Side-chain replacements in a minibinder against sulfopyruvate decarboxylase

The target is sulfopyruvate decarboxylase subunit alpha from Euryarchaeota.

Target sequence: MRGSLAIYNALKDSNIDFICSVPCANLKNLLKLIEEDKNIINIPATREEEAFGICAGAYLAGKKTAILMQNSGIGNSINAIASLYKTFQIPTLLIISHRGDLKEQIPAQIPMGRWIEKLLDVCEIPTYKPKTPEEAYKLIKYASSYMYKISYPVALLFDALYWEYDLEK

Starting minibinder: FSLRDFANLDYDSVLDKLEEFYREYKKKGDSEAVARVLGYFLIYLTYGDPDDVDLSRFRNSDDPVLRRIGELAEDVIKNKDKFKLKF

Modelled complex:
């Protein structure tokens, strides 16, 4: 669980208190850690665009927010990013499992896996790609401050190799 | 709330209903419901005709969150020429 624990500890140490997520396999351990934390409001969403709407409202209510998703969720959320987050200058932290690239076995996952960095760039979302648990902790702490300086989402992409740290003791 | 609560309502009636739900959920301490209604509230303001919407009720609200919503909507309206530059 070393990979998920580093992300969780960084979110805690960054005072993230409201999380909205669309579950996927790679987020399983991280979601368990968050669910057990009584100081974090955890809202599962059916679709990723819904999570963007919920976190925008949570931000207005004074919460510090993060959204957890698989990379394909950016494709479902482009209009909410534009019409809500860009228009009203709303910060949030995007914790994104990057599927469809390294080690991908499912053909239907590959197009979004290849497109995600270009899509985030089109949306003007600064994006970081931590490779180790230590990098994840440092970059999440940085991004959680930076998103307020730019008043806009900041994303972290975690590829298939990153989640192998969850197999370590 | 559900989207059926807004069926056949005009724009201002939708805003009235959203404020009613917000105040009810806030009173109950329901953080998820507050987040949901405020997110929808902000989205719905982008559909209004700025000449037909009286935002003074929000700016003059006793609630600081509603005052902020009014300020955000007015900033968008005041900057509408930036949003008219389309290709």
């Amino acid at each position: 669980m070393r990979g998920s624990l580093a992300i969780y500890n960084a979110l805690k140490d960054s005072n993230i208190d409201f999380i909205c997520s669309v579950p996927c396999a790679n987020l399983k351990n991280l979601l368990k850690l968050i669910e057990e934390d009584k100081n974090i409001i955890n809202i599962p969403a059916t679709r990723e665009e819904e999570a963007f709407g919920i976190c925008a409202g949570a931000y207005l209510a004074g919460k510090k927010t993060a959204i957890l998703m698989q990379n394909s969720g950016i494709g479902n959320s482009i209009n909410a990013i534009a019409s809500l987050y860009k228009t009203f200058q709303i910060p949030t932290l995007l914790i994104i499992s990057h599927r469809g690239d390294l080690k991908e076995q499912i053909p239907a996952q590959i197009p979004m896996g290849r497109w995600i960095e270009k899509l985030l760039d089109v949306c003007e979302i600064p994006t970081y790609k931590p490779k180790t648990p230590e990098e994840a902790y440092k970059l999440i702490k940085y991004a959680s401050s930076y998103m307020y300086k730019i008043s806009y989402p900041v994303a972290l992409l975690f590829d298939a190799l990153y989640w192998e740290y969850d197999l370590e003791k | 709330f559900s989207l059926r609560d807004f069926a056949n309502l005009d724009y201002d009636s939708v805003l009235d209903k959203l404020e009613e739900f917000y105040r009810e959920y806030k009173k109950k301490g329901d953080s998820e419901a507050v987040a949901r209604v405020l997110g929808y509230f902000l989205i719905y303001l982008t559909y209004g005709d700025p000449d037909d919407v009286d935002l003074s009720r929000f700016r003059n609200s006793d609630d600081p969150v509603l005052r902020r919503i009014g300020e955000l909507a007015e900033d968008v309206i005041k900057n509408k020429d930036k949003f008219k530059l389309k290709f």

All structures and changes in binding described here are computed predictions, unconfirmed by measurement.

In helix 2 of the starting binder, S31 grazes target F18 and I41, A35 sits against target F18, I54 and A58, L42 meets target L60 and F88, and T46 also meets F88. Does combining S31F, A35M, L42Y and T46F leave binding unchanged?

No, predicted binding falls sharply, and the variant cannot be placed reliably on the target. Four larger side chains may crowd the interface, though none can be blamed individually. The starting design remains the incumbent, the best so far and the base for the next variant.

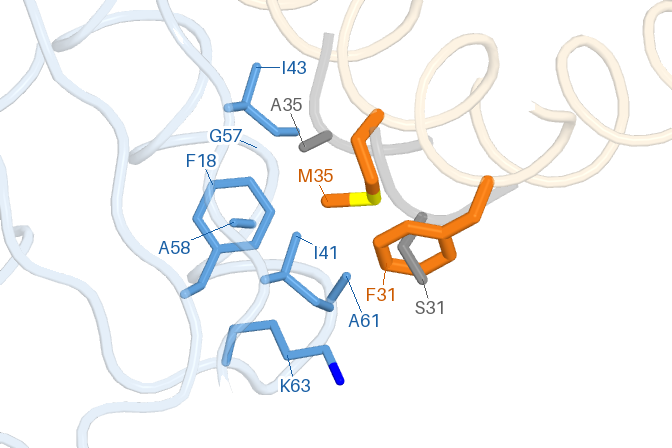
Binder A35M and S31F near target F18, I41 and A58, with old side chains gray, new ones orange and target residues blue. Throughout, dashed lines are the polar contacts of just the one model drawn; some don't hold up in repeat predictions, and the text doesn't count them.

Binder E32 touches target I43, and binder A35 touches target F18, I54 and A58. In the binder's helix 4, V65 rests on target L60 and A73 brushes target F88. Do E32Q, A35L, V65I and A73L together disrupt association?

Yes, predicted association is severely disrupted, and the incumbent stays. No dependable complex emerges. Both alanines become bulkier leucines, so crowding is plausible, but the four effects cannot be separated.

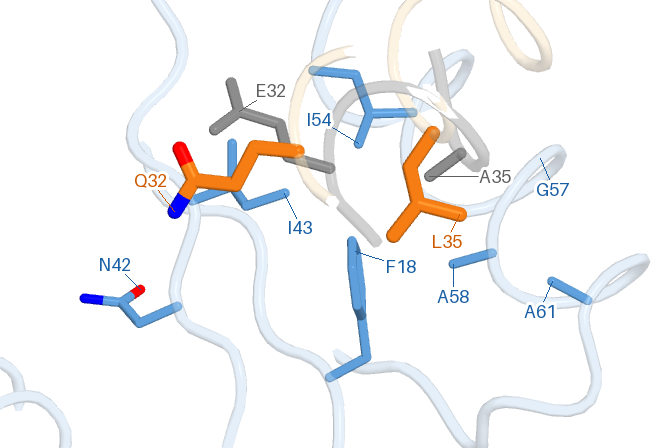
Binder A35L and E32Q near target F18, I43, I54 and A58.

Binder L72, in helix 4, lies against target F88. Where does L72A belong: stronger binder, weaker binder or no change?

It is a weaker binder in the prediction and is dropped. Alanine still reaches F88, and binder R68 gains a hydrogen bond to the backbone of target L60. A methyl group probably covers the aromatic ring less well than leucine does.

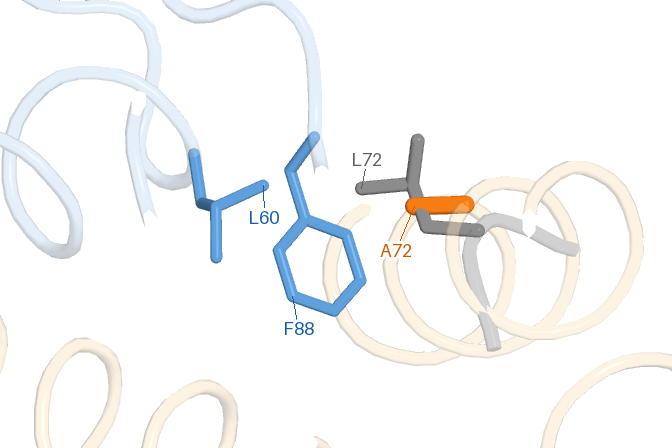
Binder L72A beside target L60 and F88.

Binder L42 and I69 both contact target L60, binder L42 and L72 contact target F88, and binder F83 skims target T87. Is a variant with L42V, I69V, L72Q and F83M stronger or weaker than the incumbent?

It is predicted to be much weaker, with no trustworthy bound arrangement, and is discarded. Shortening two hydrophobic side chains and making a third polar may strip the cover from target L60 and F88.

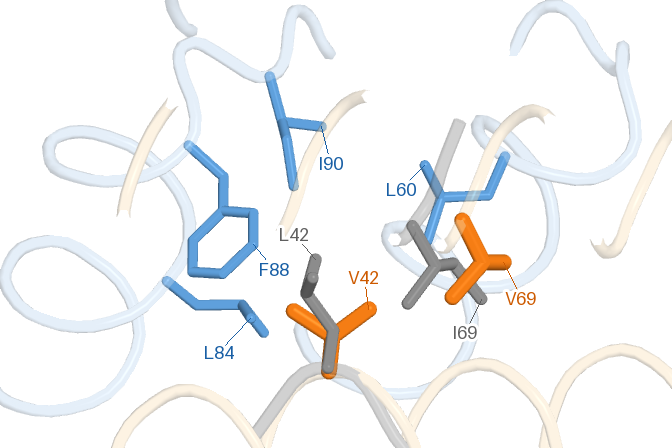
Binder L42V and I69V near target L60, L84, F88 and I90.

Binder I69, in helix 4, leans on target L60. Does I69R sacrifice binding strength?

Yes, a great deal of predicted strength is lost, so isoleucine stays. The variant has no convincing position on the target. Arginine is long and charged, and probably fits poorly where a compact hydrocarbon meets a leucine.

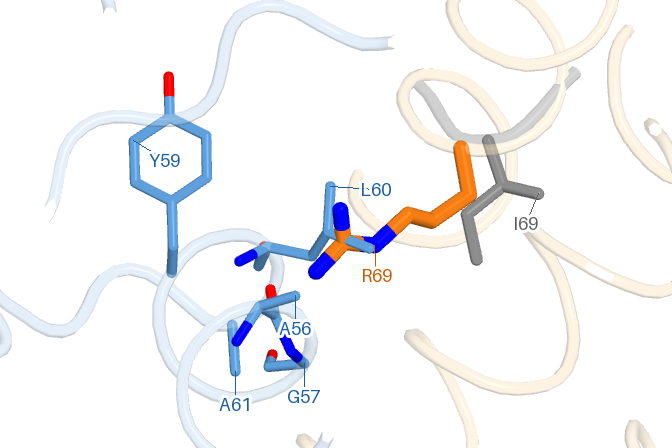
Binder I69R, overlaid on the earlier complex, near target Y59, L60 and A61.

Binder A35 sits against target F18, I54 and A58, while binder R36 forms a salt bridge with target E50 and touches I54. Binder R68 grazes target Y59 and L60, and binder F83 grazes target T87. What do A35S, R36L, R68M and F83T do to affinity?

They lower predicted affinity greatly and are not kept. No reliable complex is available to inspect. The missing salt bridge is one candidate cause, and a polar serine facing a hydrophobic patch is another.

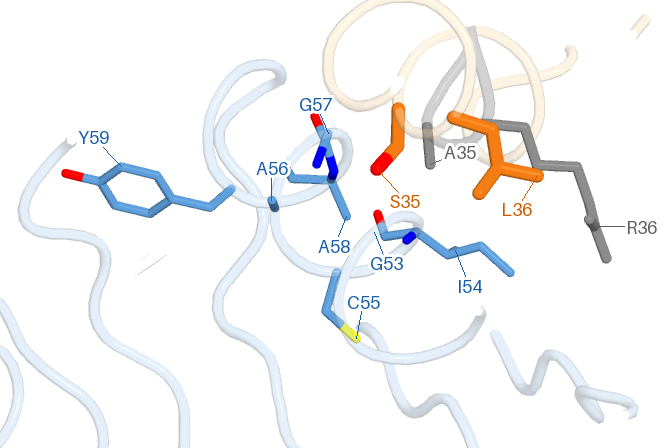
Binder A35S and R36L, overlaid on the earlier complex, near target I54, G57 and A58.

From helix 2, binder R36 pairs with target E50 and lies along target I54. Does R36L alone leave binding unchanged?

No, computed binding drops steeply and the binder's placement becomes uncertain, so arginine stays. Leucine could offer I54 a hydrophobic surface but cannot pair with a carboxylate, which suggests that the charge matters. This replacement could account for the previous result, although that does not show its three companions to be harmless.

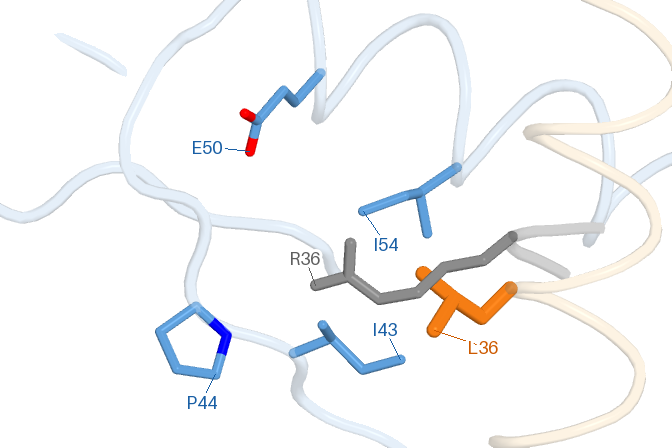
Binder R36L near target I43, P44, E50 and I54.

Binder R59, in helix 3, has no lasting contact with the target. Does R59K disrupt association?

No, predicted association improves, and this variant becomes the incumbent. The lysine has no lasting contact either. Elsewhere, binder L42 gains contact with target A56, binder L45 meets target F88, and binder Y47 hydrogen-bonds to target N79, while binder V76 leaves target T87. Helix 2 may settle more favorably, but the contacts do not explain how lysine would cause that.

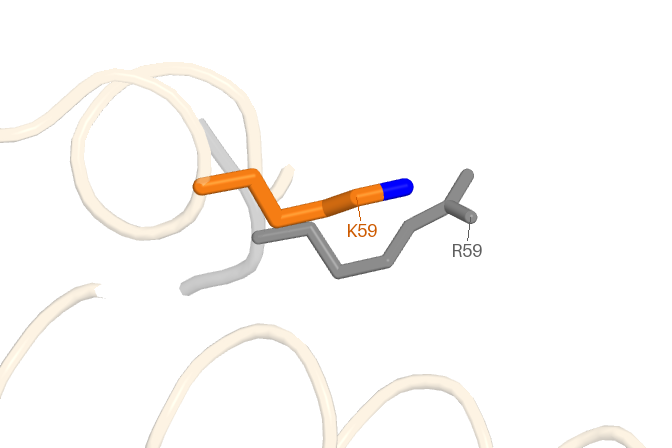
Binder R59K, with no target residue near enough to draw.

In the new incumbent, binder R68 in helix 4 hydrogen-bonds to target Y59 and lies against both Y59 and target L60. Which bin fits R68K: stronger binder, weaker binder or no change?

Weaker binder is the prediction, so R68 is retained. Lysine touches only L60. Binder I69 gains contact with that leucine, but binder L45 loses target F88, and binder Y47 loses hydrogen bonds to target N79 and S83. Since the charge is conserved, arginine's reach and broad hydrogen-bonding group are probably what count.

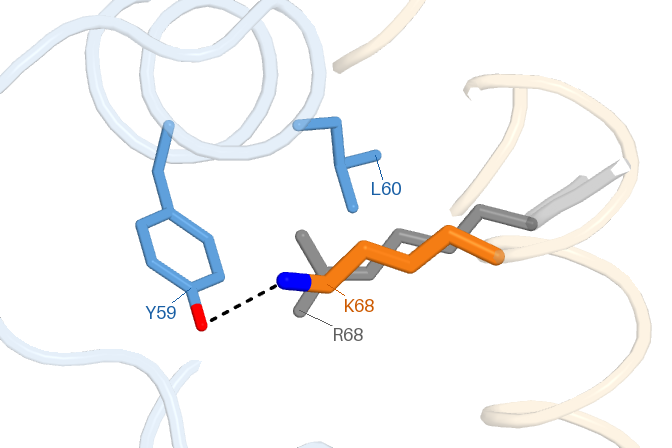
Binder R68K beside target Y59 and L60.

Along the binder's helix 2, S31 brushes target F18, I41 and K63, A35 meets target F18, I54 and A58, L45 touches target F88, and T46 hydrogen-bonds to the backbone of target S83. Is a variant with S31A, A35V, L45I and T46V stronger or weaker than the incumbent?

It is expected to be far weaker and is set aside. Its bound position is unresolved. A35V and L45I add branching next to the backbone, which helices tend to disfavor, and valine may be too bulky at 35, but neither cause is isolated.

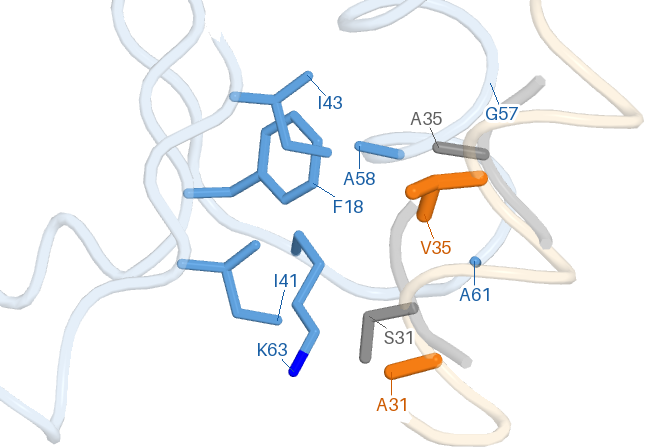
Binder A35V and S31A near target F18, I41, A58 and K63.

Binder V34, in helix 2, lightly touches target A61, while binder loop residues D10, D51 and K86 make no persistent target contact. Does combining D10S, V34I, D51E and K86H sacrifice binding strength?

No, predicted strength improves, and all four join R59K in the incumbent. Binder I34 still only grazes A61, and the loop residues gain no stable contacts. The contacts leave the gain unexplained, and no single replacement can take the credit.

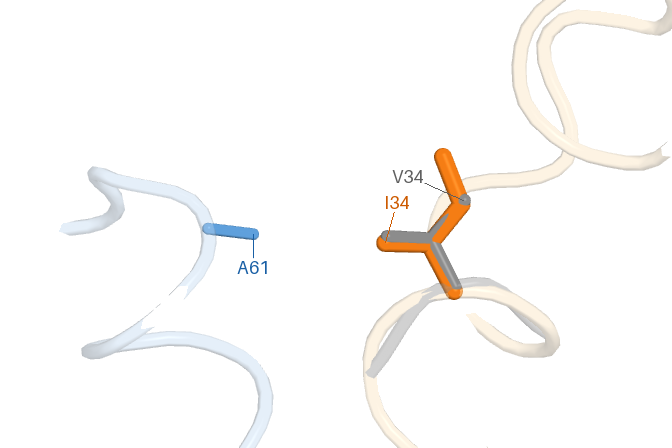
Binder V34I beside target A61.

Binder T46 and Y47 both touch and hydrogen-bond to target S83, and Y47 also bonds to target N79. Binder V65 now rests on target A61, while the binder's terminal F87 has no regular partner. What do T46L, Y47S, V65L and F87T do to affinity?

They lower modelled affinity drastically, leaving no credible complex, and the incumbent stands. Leucine lacks threonine's hydroxyl and serine lacks tyrosine's reach, so lost hydrogen bonds may contribute, though their shares are unknown.

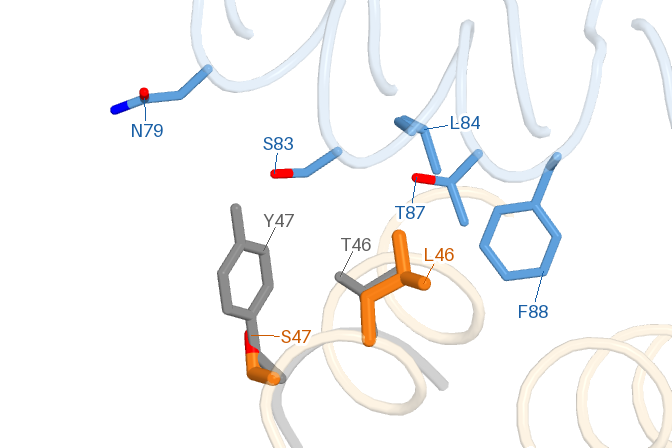
Binder T46L and Y47S near target N79, S83 and F88.

Binder L38 lies against target G57, L60 and A61, and binder G39 skims target G53 and G57. Binder L72 contacts target L60 and F88, while binder F87 has no lasting contact. Does combining L38I, G39A, L72M and F87I leave binding unchanged?

No, predicted binding goes far down, and the variant is dropped. Binder I38 and M72 keep the same partners, I87 stays free, and A39 presses on target G53. Binder L42 trades target A56 for L84 and binder V76 gains target T87, while binder S31 and Y47 lose close packing with target I41 and S83, respectively. The added methyl at 39 may shift helix 2, but altered shapes at 38 and 72 could also matter.

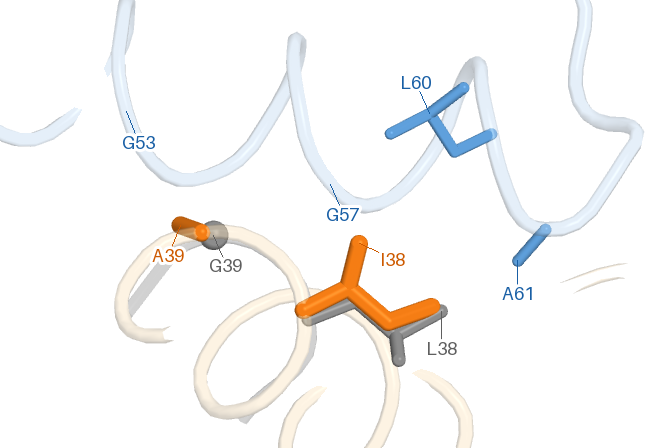
Binder L38I and G39A near target G53, G57, L60 and A61.

In this incumbent, binder L72 spans target L60 and F88. Does L72A disrupt association here?

Yes, predicted association suffers greatly, and leucine is kept. Alanine holds on to F88 but loses L60, and binder V65 loses target A61. The penalty is larger than in the starting design, perhaps because the leucine now serves two hydrophobic partners.

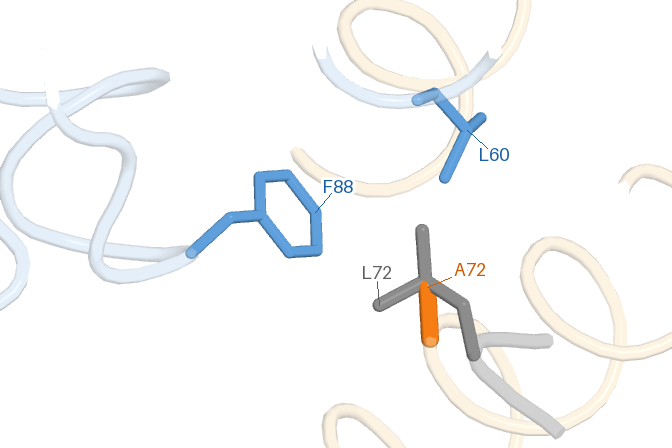
Binder L72A with target L60 and F88.

Binder D75, in helix 4, makes no sustained target contact. How should D75F be sorted: stronger binder, weaker binder or no change?

It is a weaker binder by prediction and is not adopted. The phenylalanine reaches target Q89 and binder V76 gains target T87, but binder S31 loses target I41, and binder Y47 loses both its hydrogen bond and its packing with target S83. The added contacts seem to come at the expense of more useful ones.

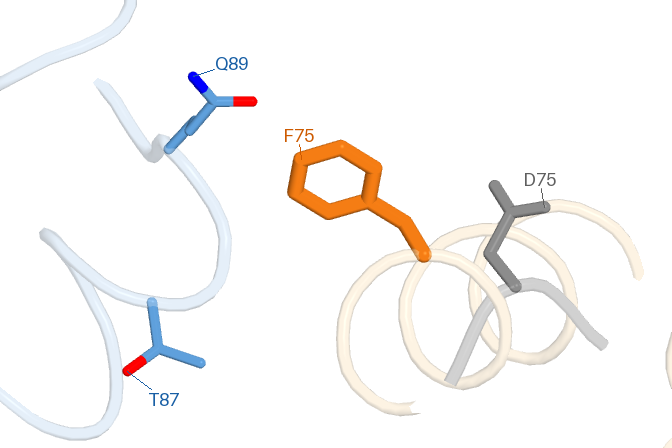
Binder D75F near target T87 and Q89.

Binder T46, in helix 2, touches target S83 and hydrogen-bonds to its backbone. Is the T46V variant stronger or weaker than the incumbent?

Neither: predicted binding is about on par, and the incumbent keeps threonine. Valine gives up the hydrogen bond but touches both target S83 and F88. Either the bond is worth little, or hydrophobic contact from a similarly shaped side chain makes up for it. T46V was therefore probably not the main problem when it accompanied S31A, A35V and L45I.

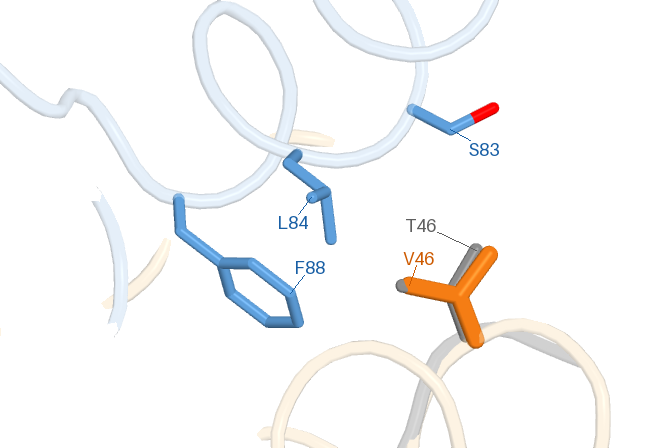
Binder T46V near target S83, L84 and F88.

Binder A35, in helix 2, nestles among target F18, I54 and A58. What does A35E do to affinity?

It lowers predicted affinity severely, so alanine stays. No bound arrangement can be trusted. Glutamate probably brings too much bulk and an unpaired charge into a tight hydrophobic spot. The variants with methionine, leucine, serine or valine here are consistent with a need for something small and nonpolar, although each carries other replacements.

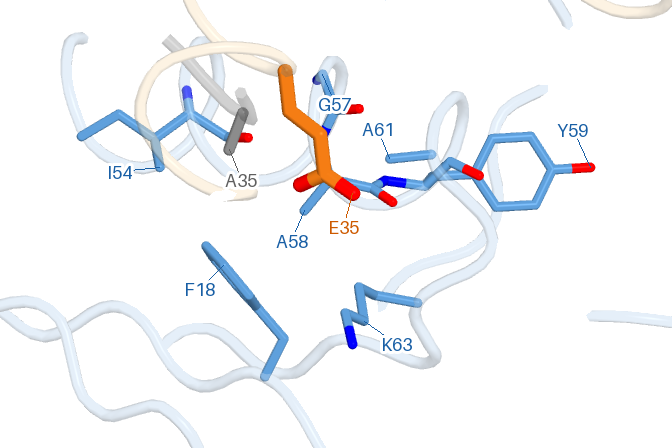
Binder A35E, overlaid on the earlier complex, near target F18, I54 and A58.

The best design overall carries D10S, V34I, D51E, R59K and K86H. It is predicted to bind far better than the start, with a confidently modelled interface.

Final sequence: FSLRDFANLSYDSVLDKLEEFYREYKKKGDSEAIARVLGYFLIYLTYGDPEDVDLSRFKNSDDPVLRRIGELAEDVIKNKDKFKLHF

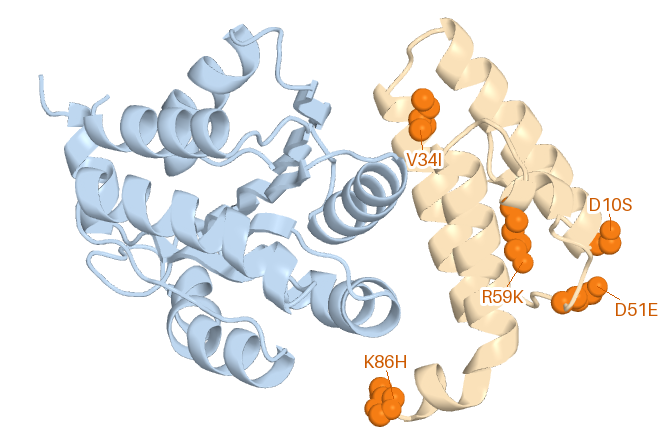
The whole final complex, with the target pale blue, the binder pale orange and side chains that differ from the start as orange spheres.

The predictions favor a binder that covers target L60 and F88 with hydrophobic side chains from helices 2 and 4, notably L38, L42, L45, I69 and L72. Single replacements support a full-sized leucine at binder position 72, isoleucine over arginine at 69, and a small nonpolar residue at 35, facing target F18, I54 and A58. Around this core, they favor arginine at binder position 36 to pair with target E50, and arginine over lysine at 68, beside target Y59 and L60. Binder Y47, bonding to target N79 and S83, also appears useful, though it is never replaced alone, while binder position 46 accepts threonine or valine.

The predictions disfavor putting charge into the hydrophobic contacts, trimming their cover, removing the salt bridge or adding an aromatic ring at binder position 75. They favor keeping the central side chains intact, with the gains coming from positions that touch the target lightly or have no steady contact with it.